# Reading a nanobody interface, mutation by mutation

The target is a nuclear transport factor 2 family protein from Mesorhizobium sp.: MEAQVRKLFERYEQQLAGDADMDEVASAYACAFIAASPAGVMVGKNDDQLRQVMEQGYAHYRAIGMKEMRIRAVRVSPIDEHHCVAHVAWTSSYARKDRPDVTIDFDVHYLVQKLGGEPKIFGWVSGDEQEVLRKHGVV

The starting binder is a 112-residue nanobody: EVQLVESGGGLVQAGGSLRLSCVASGITFSSLIMAWYRQPPGNERDWVATIFFWITLYADSVKGRFTVSRDNAKNTLYLQMNSLEPEDTATYYCWDYWNDIWGQGTLVTVSS

Predicted structure:
Amino acid sequence: MEAQVRKLFERYEQQLAGDADMDEVASAYACAFIAASPAGVMVGKNDDQLRQVMEQGYAHYRAIGMKEMRIRAVRVSPIDEHHCVAHVAWTSSYARKDRPDVTIDFDVHYLVQKLGGEPKIFGWVSGDEQEVLRKHGVV
Amino acid sequence: EVQLVESGGGLVQAGGSLRLSCVASGITFSSLIMAWYRQPPGNERDWVATIFFWITLYADSVKGRFTVSRDNAKNTLYLQMNSLEPEDTATYYCWDYWNDIWGQGTLVTVSS
């Protein structure tokens, strides 16, 4: 399972490095999922409405200067035969007008299930990314 | 039963401000996505703003003037509208993605 989970995040990183294909990005996710952060617990489902918002969100990040997102490390904590937590350390980079690029490190902890097909993300826990962006002058 | 109730609409002069609220009741789960739409008189419903997790997205016509935010503890979505123009006259609707429901709307009239 660990090798397939590492491949999942390698593909995910590749999609976020350039012109993202939101169908490919969405393919990394289960049919439903839970997102948690200091702002609370929220629920979503992997449907066409989500894909539209993801496309808009990606376009938004490019407009505020996002150049790429890169994985620094993946650590896999097994839960059982079919489930794990993927602790992913991300670095994002942003271009700023008339200033040097800024890089921002952040961690996301993904809940991953593999039942017989490809592994799928069914939830994640993250920090307050908006606060981090604000502190670095990106937003 | 899940319900969305918008409030805060009214008559305002061009250049003025209003804050709309959308209170969700009867919900079991906070929705990952919530949005504001508006329907100008005699026209189709247009997208205004979306909040996706902590990401805020805006139609070009309102960027820099409108701000969407949410308070999950109060199950409330907000739309702060500044520098209002007559073209902003519409009934404003709150939409909840998870339950796929709309509120009744709140009328905003911006006079010249």
């Amino acid at each position: 399972m660990e090798a397939q989970v590492r491949k999942l995040f390698e593909r995910y990183e590749q999609q976020l490095a350039g012109d993202a294909d939101m169908d490919e990005v969405a393919s990394a996710y289960a049919c439903a999922f839970i997102a948690a952060s200091p702002a609370g617990v929220m629920v979503g489902k992997n449907d066409d409405q989500l894909r539209q918002v993801m496309e808009q969100g990606y376009a938004h990040y490019r407009a505020i200067g996002m150049k790429e997102m890169r994985i620094r490390a993946v650590r896999v904590s097994p839960i059982d035969e079919h489930h794990c937590v993927a602790h992913v350390a991300w670095t994002s980079s942003y271009a700023r007008k008339d200033r040097p690029d800024v890089t921002i490190d952040f961690d996301v902890h993904y809940l991953v299930q593999k039942l017989g097909g490809e592994p799928k993300i069914f939830g994640w826990v993250s920090g307050d990314e908006q606060e981090v962006l604000r502190k670095h002058g990106v937003v | 039963e899940v319900q969305l109730v918008e409030s805060g609409g009214g008559l305002v002069q061009a250049g003025g401000s209003l804050r709309l609220s959308c209170v969700a009741s009867g919900i079991t789960f906070s929705s990952l996505i919530m949005a504001w739409y508006r329907q100008p008189p005699g026209n189709e419903r247009d997208w205004v703003a979306t909040i996706f997790f902590w990401i805020t997205l805006y139609a070009d016509s309102v960027k820099g003037r409108f701000t969407v935010s949410r308070d999950n503890a109060k199950n409330t979505l907000y739309l702060q509208m500044n520098s209002l123009e007559p073209e902003d006259t519409a009934t404003y609707y709150c939409w909840d993605y998870w339950n796929d429901i709309w509120g009744q709307g709140t009328l905003v009239t911006v006079s010249s």

The site combines a strand around target Met42 and Val43 with a helix running from target Gln49 to Tyr61. The nanobody's CDR1 loop forms backbone hydrogen bonds with the strand, CDR2 spans strand and helix, and CDR3 lies around target Lys45.

Every structure and binding change here comes from computation, not experiment. Numbering is sequential along each chain, without an antibody scheme, and residues belong to the nanobody unless marked as the target's. Each design is built from the best so far, called the reference, and compared with it.

## p.Ser30Ala, p.Phe53Trp and p.Leu57Tyr

Ser30 pairs backbones with target Val43, Phe53 rests on target Ala35 and Met42, and Leu57 lies along target Gln56, Gly57 and His60. Would dropping this design mean missing a better binder?

No, predicted binding declines. Trp53 adds target Ala36, Ser37 and a hydrogen bond to Glu129, while Tyr57 bonds to the helix backbone. These extra contacts do not explain the decline.

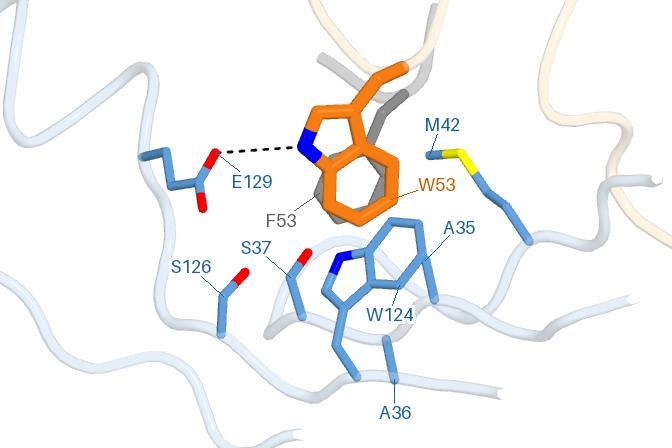
The p.Phe53Trp mutation, old side chain gray and new orange, with target residues including Ala35, Met42 and Glu129 in blue. In every panel, a dashed line is a polar contact in that particular model; the text goes by what most predictions agree on, which may be fewer bonds.

## p.Ser30Thr, p.Leu32Arg, p.Phe53His and p.Ile55Leu

Ser30 and Leu32 both bond to the backbone of target Val43, with Leu32 also touching target Phe33 and Gly44. Phe53 meets target Met42, and Ile55 target Tyr61. Would this design bind any differently?

Yes, far more weakly in the prediction. The nanobody shifts, and positions 30 and 32 lose steady contact. A charged arginine plausibly fits poorly on leucine's nonpolar patch.

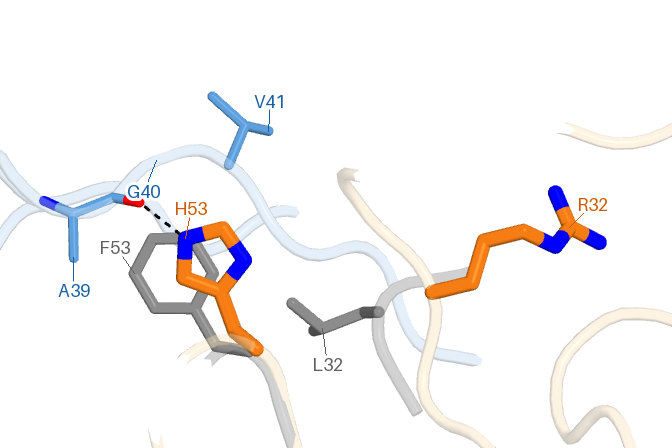
The p.Phe53His and p.Leu32Arg mutations with target Ala39, Gly40 and Val41, the old binder overlaid on the new pose.

## p.Ser30Leu, p.Ser31Asp and p.Leu57Phe

Ser30 holds the strand, Ser31 only grazes target Met42 and Val43, and Leu57 rests on the helix. Should this combination be avoided?

Yes, predicted binding drops sharply. No reliable placement emerges, so contacts cannot tell us why.

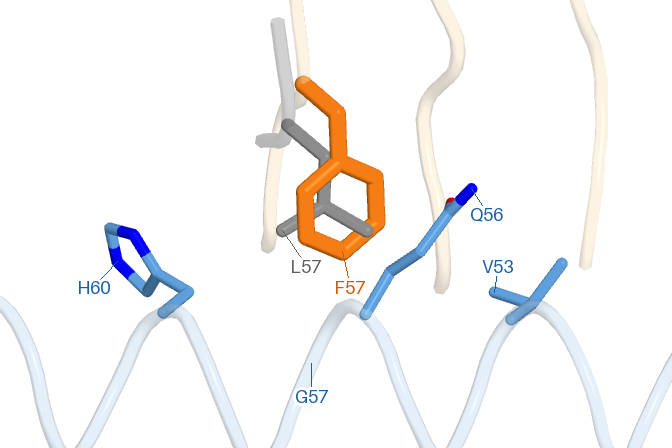
The p.Leu57Phe mutation with target Val53, Gln56, Gly57 and His60.

## p.Ser30Ile, p.Phe53Ile and p.Leu57Asp

Ser30 bonds to target Val43, Phe53 covers target Ala35 and Met42, and Leu57 follows the helix. Will their replacements engage the target more strongly?

No, less strongly, as modelled. Ile30 keeps the bond and adds target Met42, but Ile53 and Asp57 hardly reach the surface. Lost packing is the likely cost.

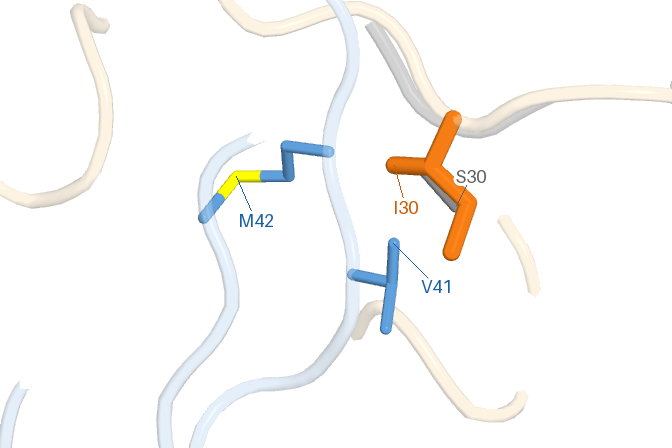
The p.Ser30Ile mutation with target Val41 and Met42.

## p.Phe53Glu, p.Trp54Phe and p.Leu57Tyr

Phe53 touches target Ala35 and Met42, Trp54 target Glu129 and Gln130, and Leu57 the helix. What is your verdict: tighter, looser or the same?

Tighter, by prediction, and this becomes the reference. Glu53 hydrogen-bonds to target Trp124 and Ser126, Phe54 settles on target Ala39 and Met42, and Tyr57 bonds to the backbone of target Val53. Tyr57 also appears in the weaker first design, which suggests that positions 53 and 54 matter, though neither is isolated.

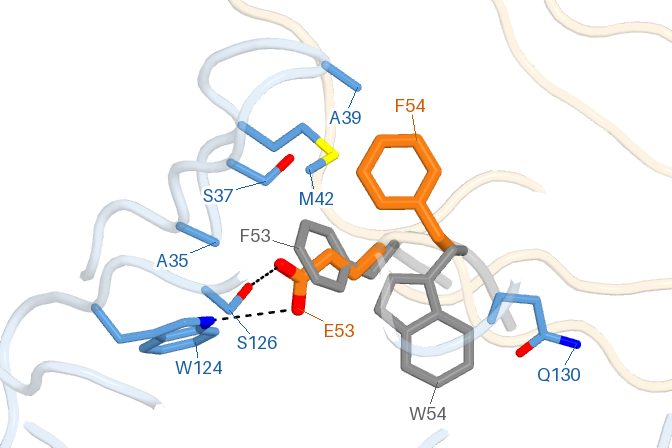
The p.Phe53Glu and p.Trp54Phe mutations with target Ala39, Met42, Trp124 and Ser126.

## p.Ser30Lys, p.Thr56Ile, p.Tyr57Ile and p.Asp100Gln

Ser30 meets target Met42 and Val43, Tyr57 bonds to the helix, and Thr56 and Asp100 merely brush it. Would we lose a better binder by discarding this design?

No, computed binding falls steeply. Lys30 keeps its strand contacts, but Ile57 loses the hydrogen bond and target His60, while Trp95 leaves target Gln49. A looser grip on the helix may be responsible.

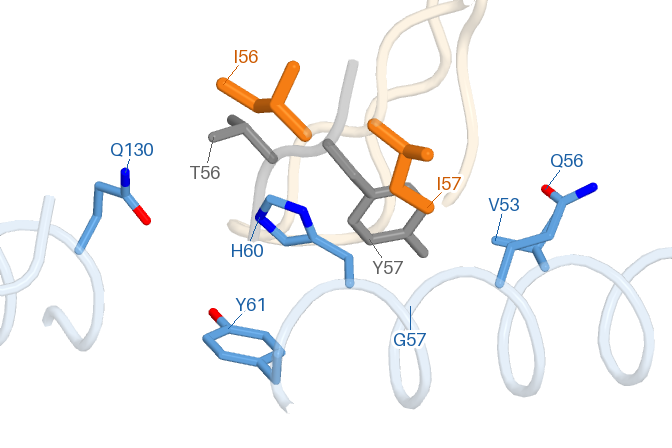
The p.Tyr57Ile and p.Thr56Ile mutations with target Val53, Gln56, Gly57 and His60.

## p.Phe29Asp and p.Tyr97Asp

Phe29 rests on target Val43. Tyr97 touches target Gly44, Gln49 and Leu50 and hydrogen-bonds to target Lys45 and Asp47. Would two aspartates change the binding?

Yes, it is predicted to strengthen, and both carry forward. Asp29 still touches target Val43, while Asp97 meets target Gln49 and bonds through its backbone to target Lys45. That lysine's positive charge may favor an acid, but target Asp47 is also close and should repel it, so the explanation is incomplete.

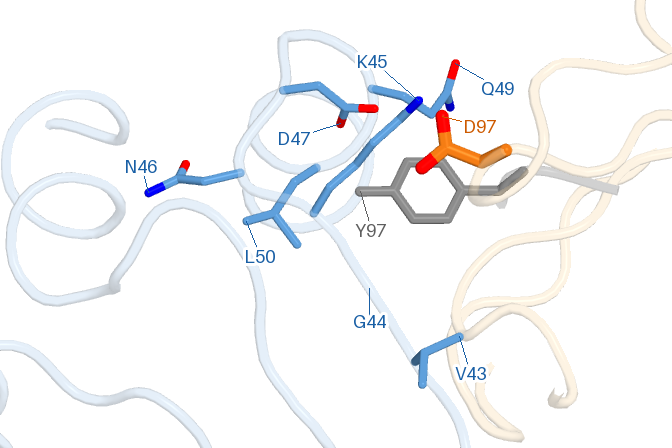
The p.Tyr97Asp mutation with target Lys45, Asp47 and Gln49.

## p.Leu32Pro, p.Phe54Trp, p.Asp97Ser and p.Trp98Tyr

Leu32 pairs with the strand, Phe54 covers target Ala39 and Met42, Asp97 bonds to target Lys45, and Trp98 spans target Ala32 and Val43 through Lys45. Should we steer clear of these mutations?

Yes, modelled binding is much weaker, with no dependable pose. Proline lacks a backbone amide hydrogen and could disrupt the strand pairing, although the other mutations may contribute.

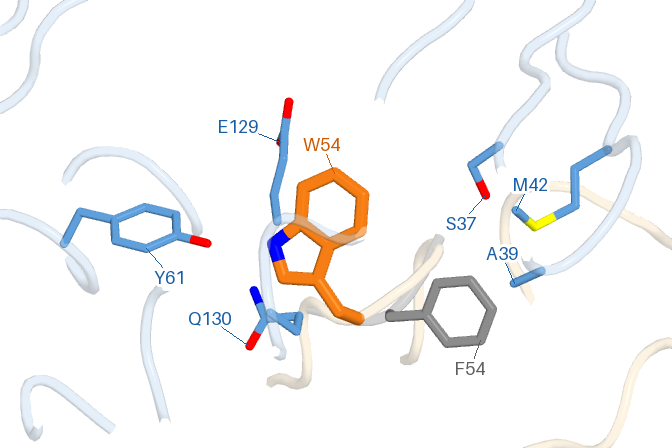
The p.Phe54Trp mutation overlaid on the reference pose, with target Ser37, Ala39 and Met42.

## p.Leu32Val, p.Phe52Leu and p.Glu53Asp

Leu32 reaches target Phe33, Met42, Gly44 and Trp124. Phe52 touches target Leu50 and Val53, and Glu53 target Met42. Will smaller side chains of similar character bind more strongly?

No, far less strongly in the prediction. The backbone pairing survives, but Val32 loses target Trp124 and Leu52 loses target Leu50. Reach seems to matter as well as hydrophobicity.

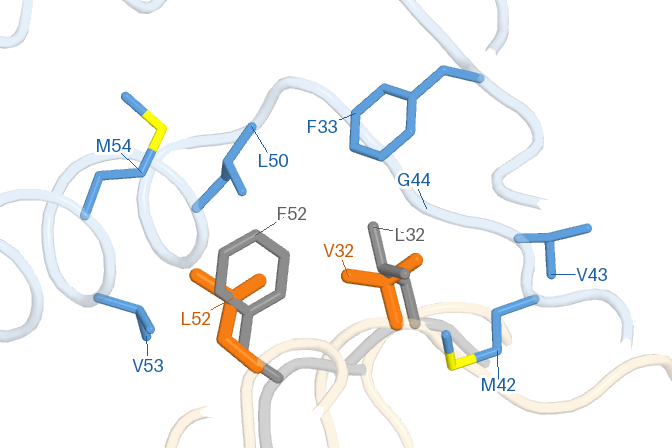
The p.Leu32Val and p.Phe52Leu mutations with target Phe33, Met42, Leu50 and Val53.

## p.Ser30Asp, p.Ile55Val, p.Trp95Tyr and p.Asn99Tyr

Ser30 bonds to target Val43, Ile55 touches target Tyr61, Trp95 meets target Gln49, and Asn99 has no lasting contact. Is the result tighter, looser or unchanged?

Tighter, as computed, making this the reference. Asp30 retains the backbone bond, Val55 moves to target Gln130, Tyr95 stays on target Gln49, and Tyr99 remains without a steady partner. In the framework, Tyr37 gains a hydrogen bond to target Gln49 and Trp47 reaches target Gln56. Perhaps the smaller ring at 95 makes room, but no single mutation can take the credit.

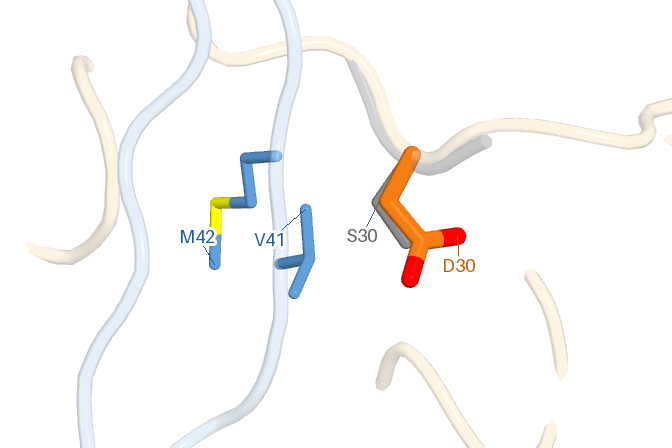
The p.Ser30Asp mutation with target Val41 and Met42.

## p.Leu32Gln and p.Trp98Leu

Leu32 now nestles among target Phe33, Ala35, Met42, Gly44 and Trp124, while Trp98 covers target Ala32 and the strand. Would setting this pair aside cost us a better binder?

No, predicted binding declines greatly. Both backbone bonds persist, but Gln32 packs against only target Phe33, and Leu98 loses target Ala32 and Gly44. The bonds apparently need side-chain packing around them.

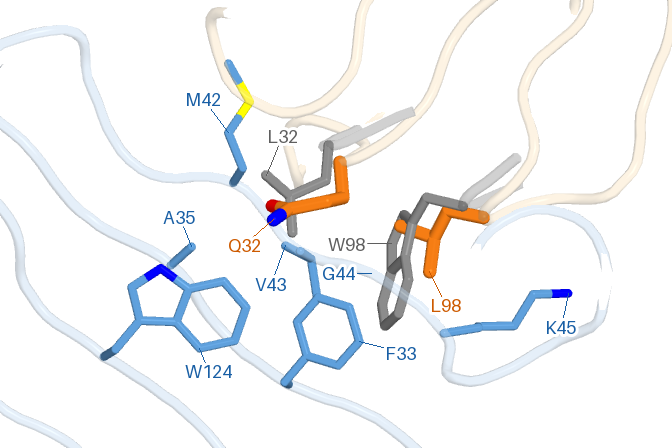
The p.Leu32Gln and p.Trp98Leu mutations with target Phe33, Val43, Lys45 and Trp124.

## p.Ser31Gly, p.Ile33Val, p.Phe52Pro and p.Glu53Ser

Ser31 skims the strand, Ile33 touches target Gln49, Leu50 and Val53, Phe52 shares target Val53, and Glu53 meets target Met42. Would shrinking all four make a difference?

Yes, binding is expected to be far weaker, and the pose is uncertain. Glycine and proline may alter the loops' shapes, on top of the lost bulk.

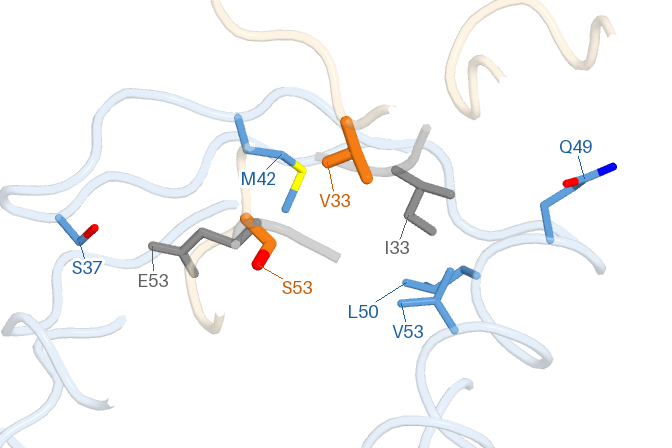
The p.Ile33Val and p.Glu53Ser mutations with target Met42, Gln49, Leu50 and Val53.

## p.Asp97Asn and p.Trp98Tyr

Asp97 sits near the like charge of target Asp47, and Trp98 extends across the strand to target Ala32. Is this a pair to avoid?

Yes, computed binding drops heavily. Asn97 replaces the repulsion with a hydrogen bond, but Tyr98 loses packing against target Ala32 and Lys45, and Tyr37 loses its bond to target Gln49. Giving up tryptophan's broad ring may outweigh any electrostatic relief.

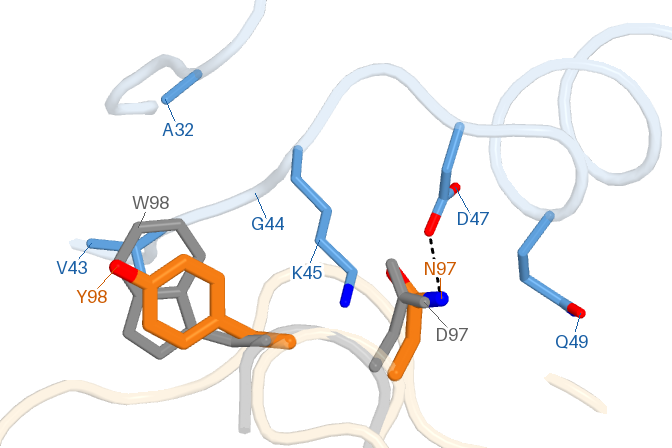
The p.Trp98Tyr and p.Asp97Asn mutations with target Ala32, Lys45 and Asp47.

## p.Asp30Tyr, p.Leu32Arg, p.Phe54Trp and p.Trp98Phe

Asp30 and Leu32 pair with target Val43, Phe54 rests on target Ala39 and Met42, and Trp98 reaches target Ala32. Will this design hold the target more firmly?

No, much less firmly, as modelled. Trp54 touches more residues, but positions 30 and 32 lose their backbone bonds while Ser31 pairs with target Val41 and Val43. Once again, arginine at 32 accompanies disturbed strand pairing, a plausible cause.

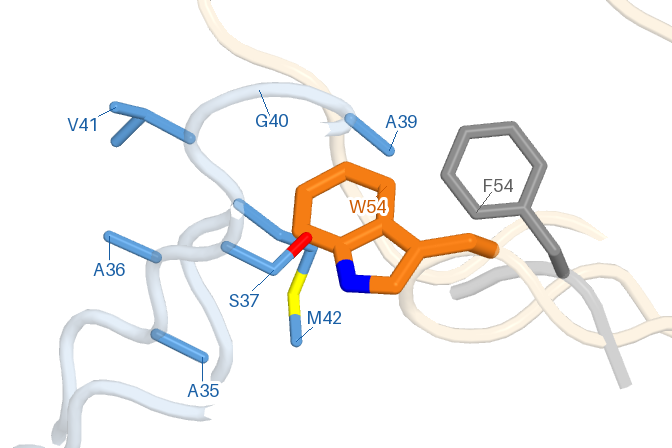
The p.Phe54Trp mutation with target Ser37, Ala39, Val41 and Met42.

## p.Asp30Asn, p.Ser31Asp, p.Leu32Glu and p.Phe52Ile

Asp30 and Leu32 grip the strand, Ser31 brushes it, and Phe52 leans on target Val53. Do you expect tighter, looser or similar binding?

Far looser, the prediction says, with no trustworthy pose. Burying glutamate in leucine's nonpolar seat is probably costly, though this design cannot isolate that effect.

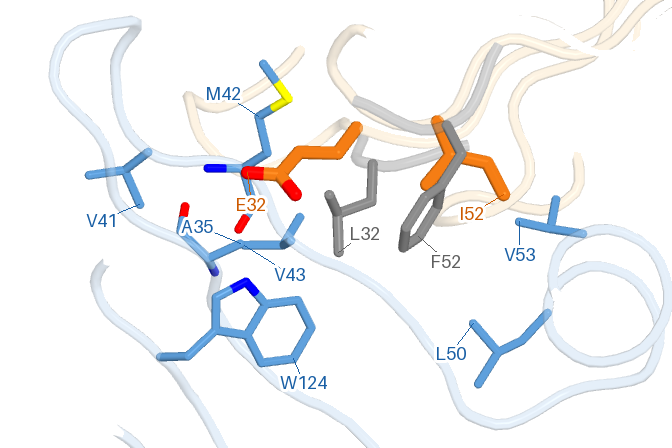
The p.Leu32Glu and p.Phe52Ile mutations overlaid on the reference pose, with target Met42, Val53 and Trp124.

## p.Leu32Phe, p.Ile33Lys and p.Phe54Leu

Leu32 and Phe54 share target Met42, while Ile33 lies against target Gln49, Leu50 and Val53. Would skipping this design mean overlooking a better binder?

No, expected binding is much poorer, and its placement is unresolved. Phenylalanine may crowd position 32, and lysine brings charge to a largely nonpolar helix face.

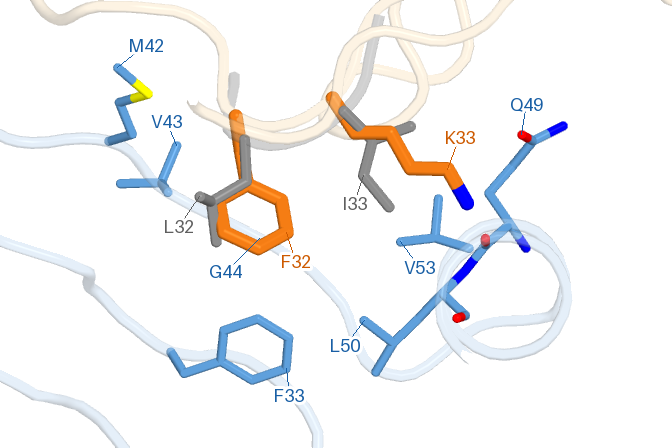
The p.Leu32Phe and p.Ile33Lys mutations overlaid on the reference pose, with target Phe33, Met42, Leu50 and Val53.

## p.Leu32Ile, p.Phe52Leu and p.Asp100Trp

Leu32 fills the patch by target Phe33 and Trp124, Phe52 meets target Val53, and Asp100 just grazes target Lys45. Would this design behave differently from the reference?

Yes, it is predicted to bind far more weakly, without a reliable pose. Isoleucine branches nearer the backbone than leucine and may fit badly, but either companion mutation could be responsible.

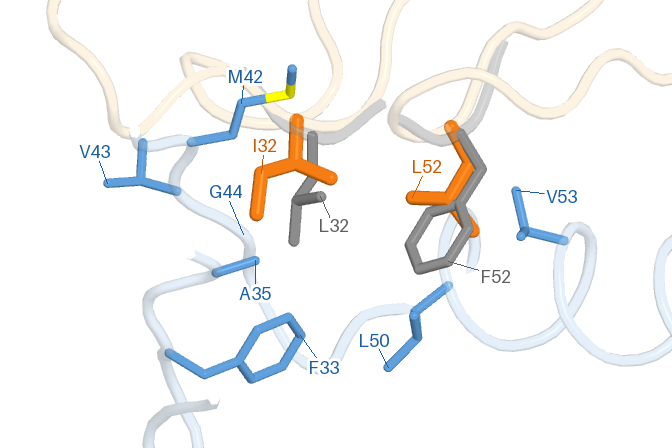
The p.Leu32Ile and p.Phe52Leu mutations overlaid on the reference pose, with target Phe33, Met42 and Val53.

## p.Ile33Val, p.Thr50Gly, p.Thr56Pro and p.Tyr95Asn

Ile33 and Tyr95 both touch target Gln49, with Ile33 extending to target Leu50 and Val53. Thr50 makes only glancing contact, and Thr56 none that lasts. Should these mutations be avoided?

Yes, modelled binding drops. Asn95 hydrogen-bonds to target Gln49, but Val33 loses target Leu50 and Val53. The polar gain seemingly fails to repay the lost packing.

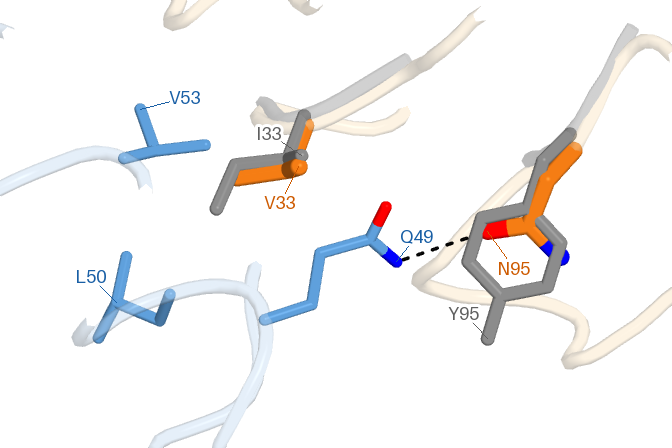
The p.Ile33Val and p.Tyr95Asn mutations with target Gln49, Leu50 and Val53.

## What this target wants

The best design carries p.Phe29Asp, p.Ser30Asp, p.Phe53Glu, p.Trp54Phe, p.Ile55Val, p.Leu57Tyr, p.Trp95Tyr, p.Tyr97Asp and p.Asn99Tyr. It is predicted to bind far better than the start, with a confidently modelled interface.

Its sequence is: EVQLVESGGGLVQAGGSLRLSCVASGITDDSLIMAWYRQPPGNERDWVATIFEFVTYYADSVKGRFTVSRDNAKNTLYLQMNSLEPEDTATYYCYDDWYDIWGQGTLVTVSS

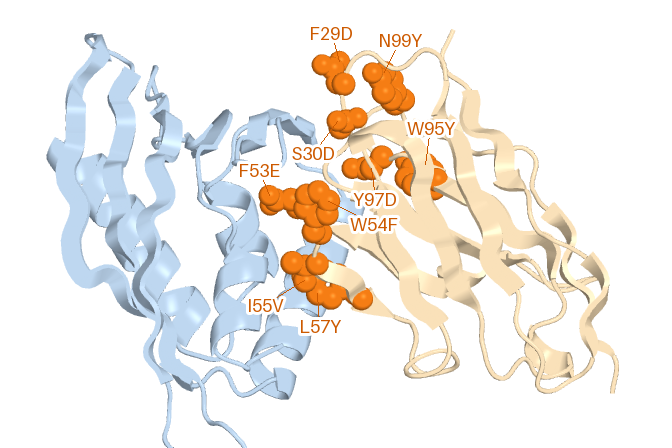
The whole final complex, target pale blue and binder pale orange, with side chains that differ from the start as orange spheres.

The predictions favor backbone pairing from positions 30 and 32 to target Val43, surrounded by closely fitted nonpolar side chains. That means leucine at 32, isoleucine at 33 and phenylalanine at 52 against the sheet and helix, with tryptophan at 98 reaching target Ala32. Every design replacing one of these four fares worse, though always alongside other mutations.

Around that core, the predictions favor Glu53 and Phe54 on target Met42, tyrosines at 57 and 95 along the helix, and aspartates at 29, 30 and 97, each supported only in combination. They argue against charge, proline or a different shape at 32, smaller side chains at 33, 52 or 98, and glycine or aspartate at 31. An added hydrogen bond or a bigger ring does not by itself promise stronger predicted binding.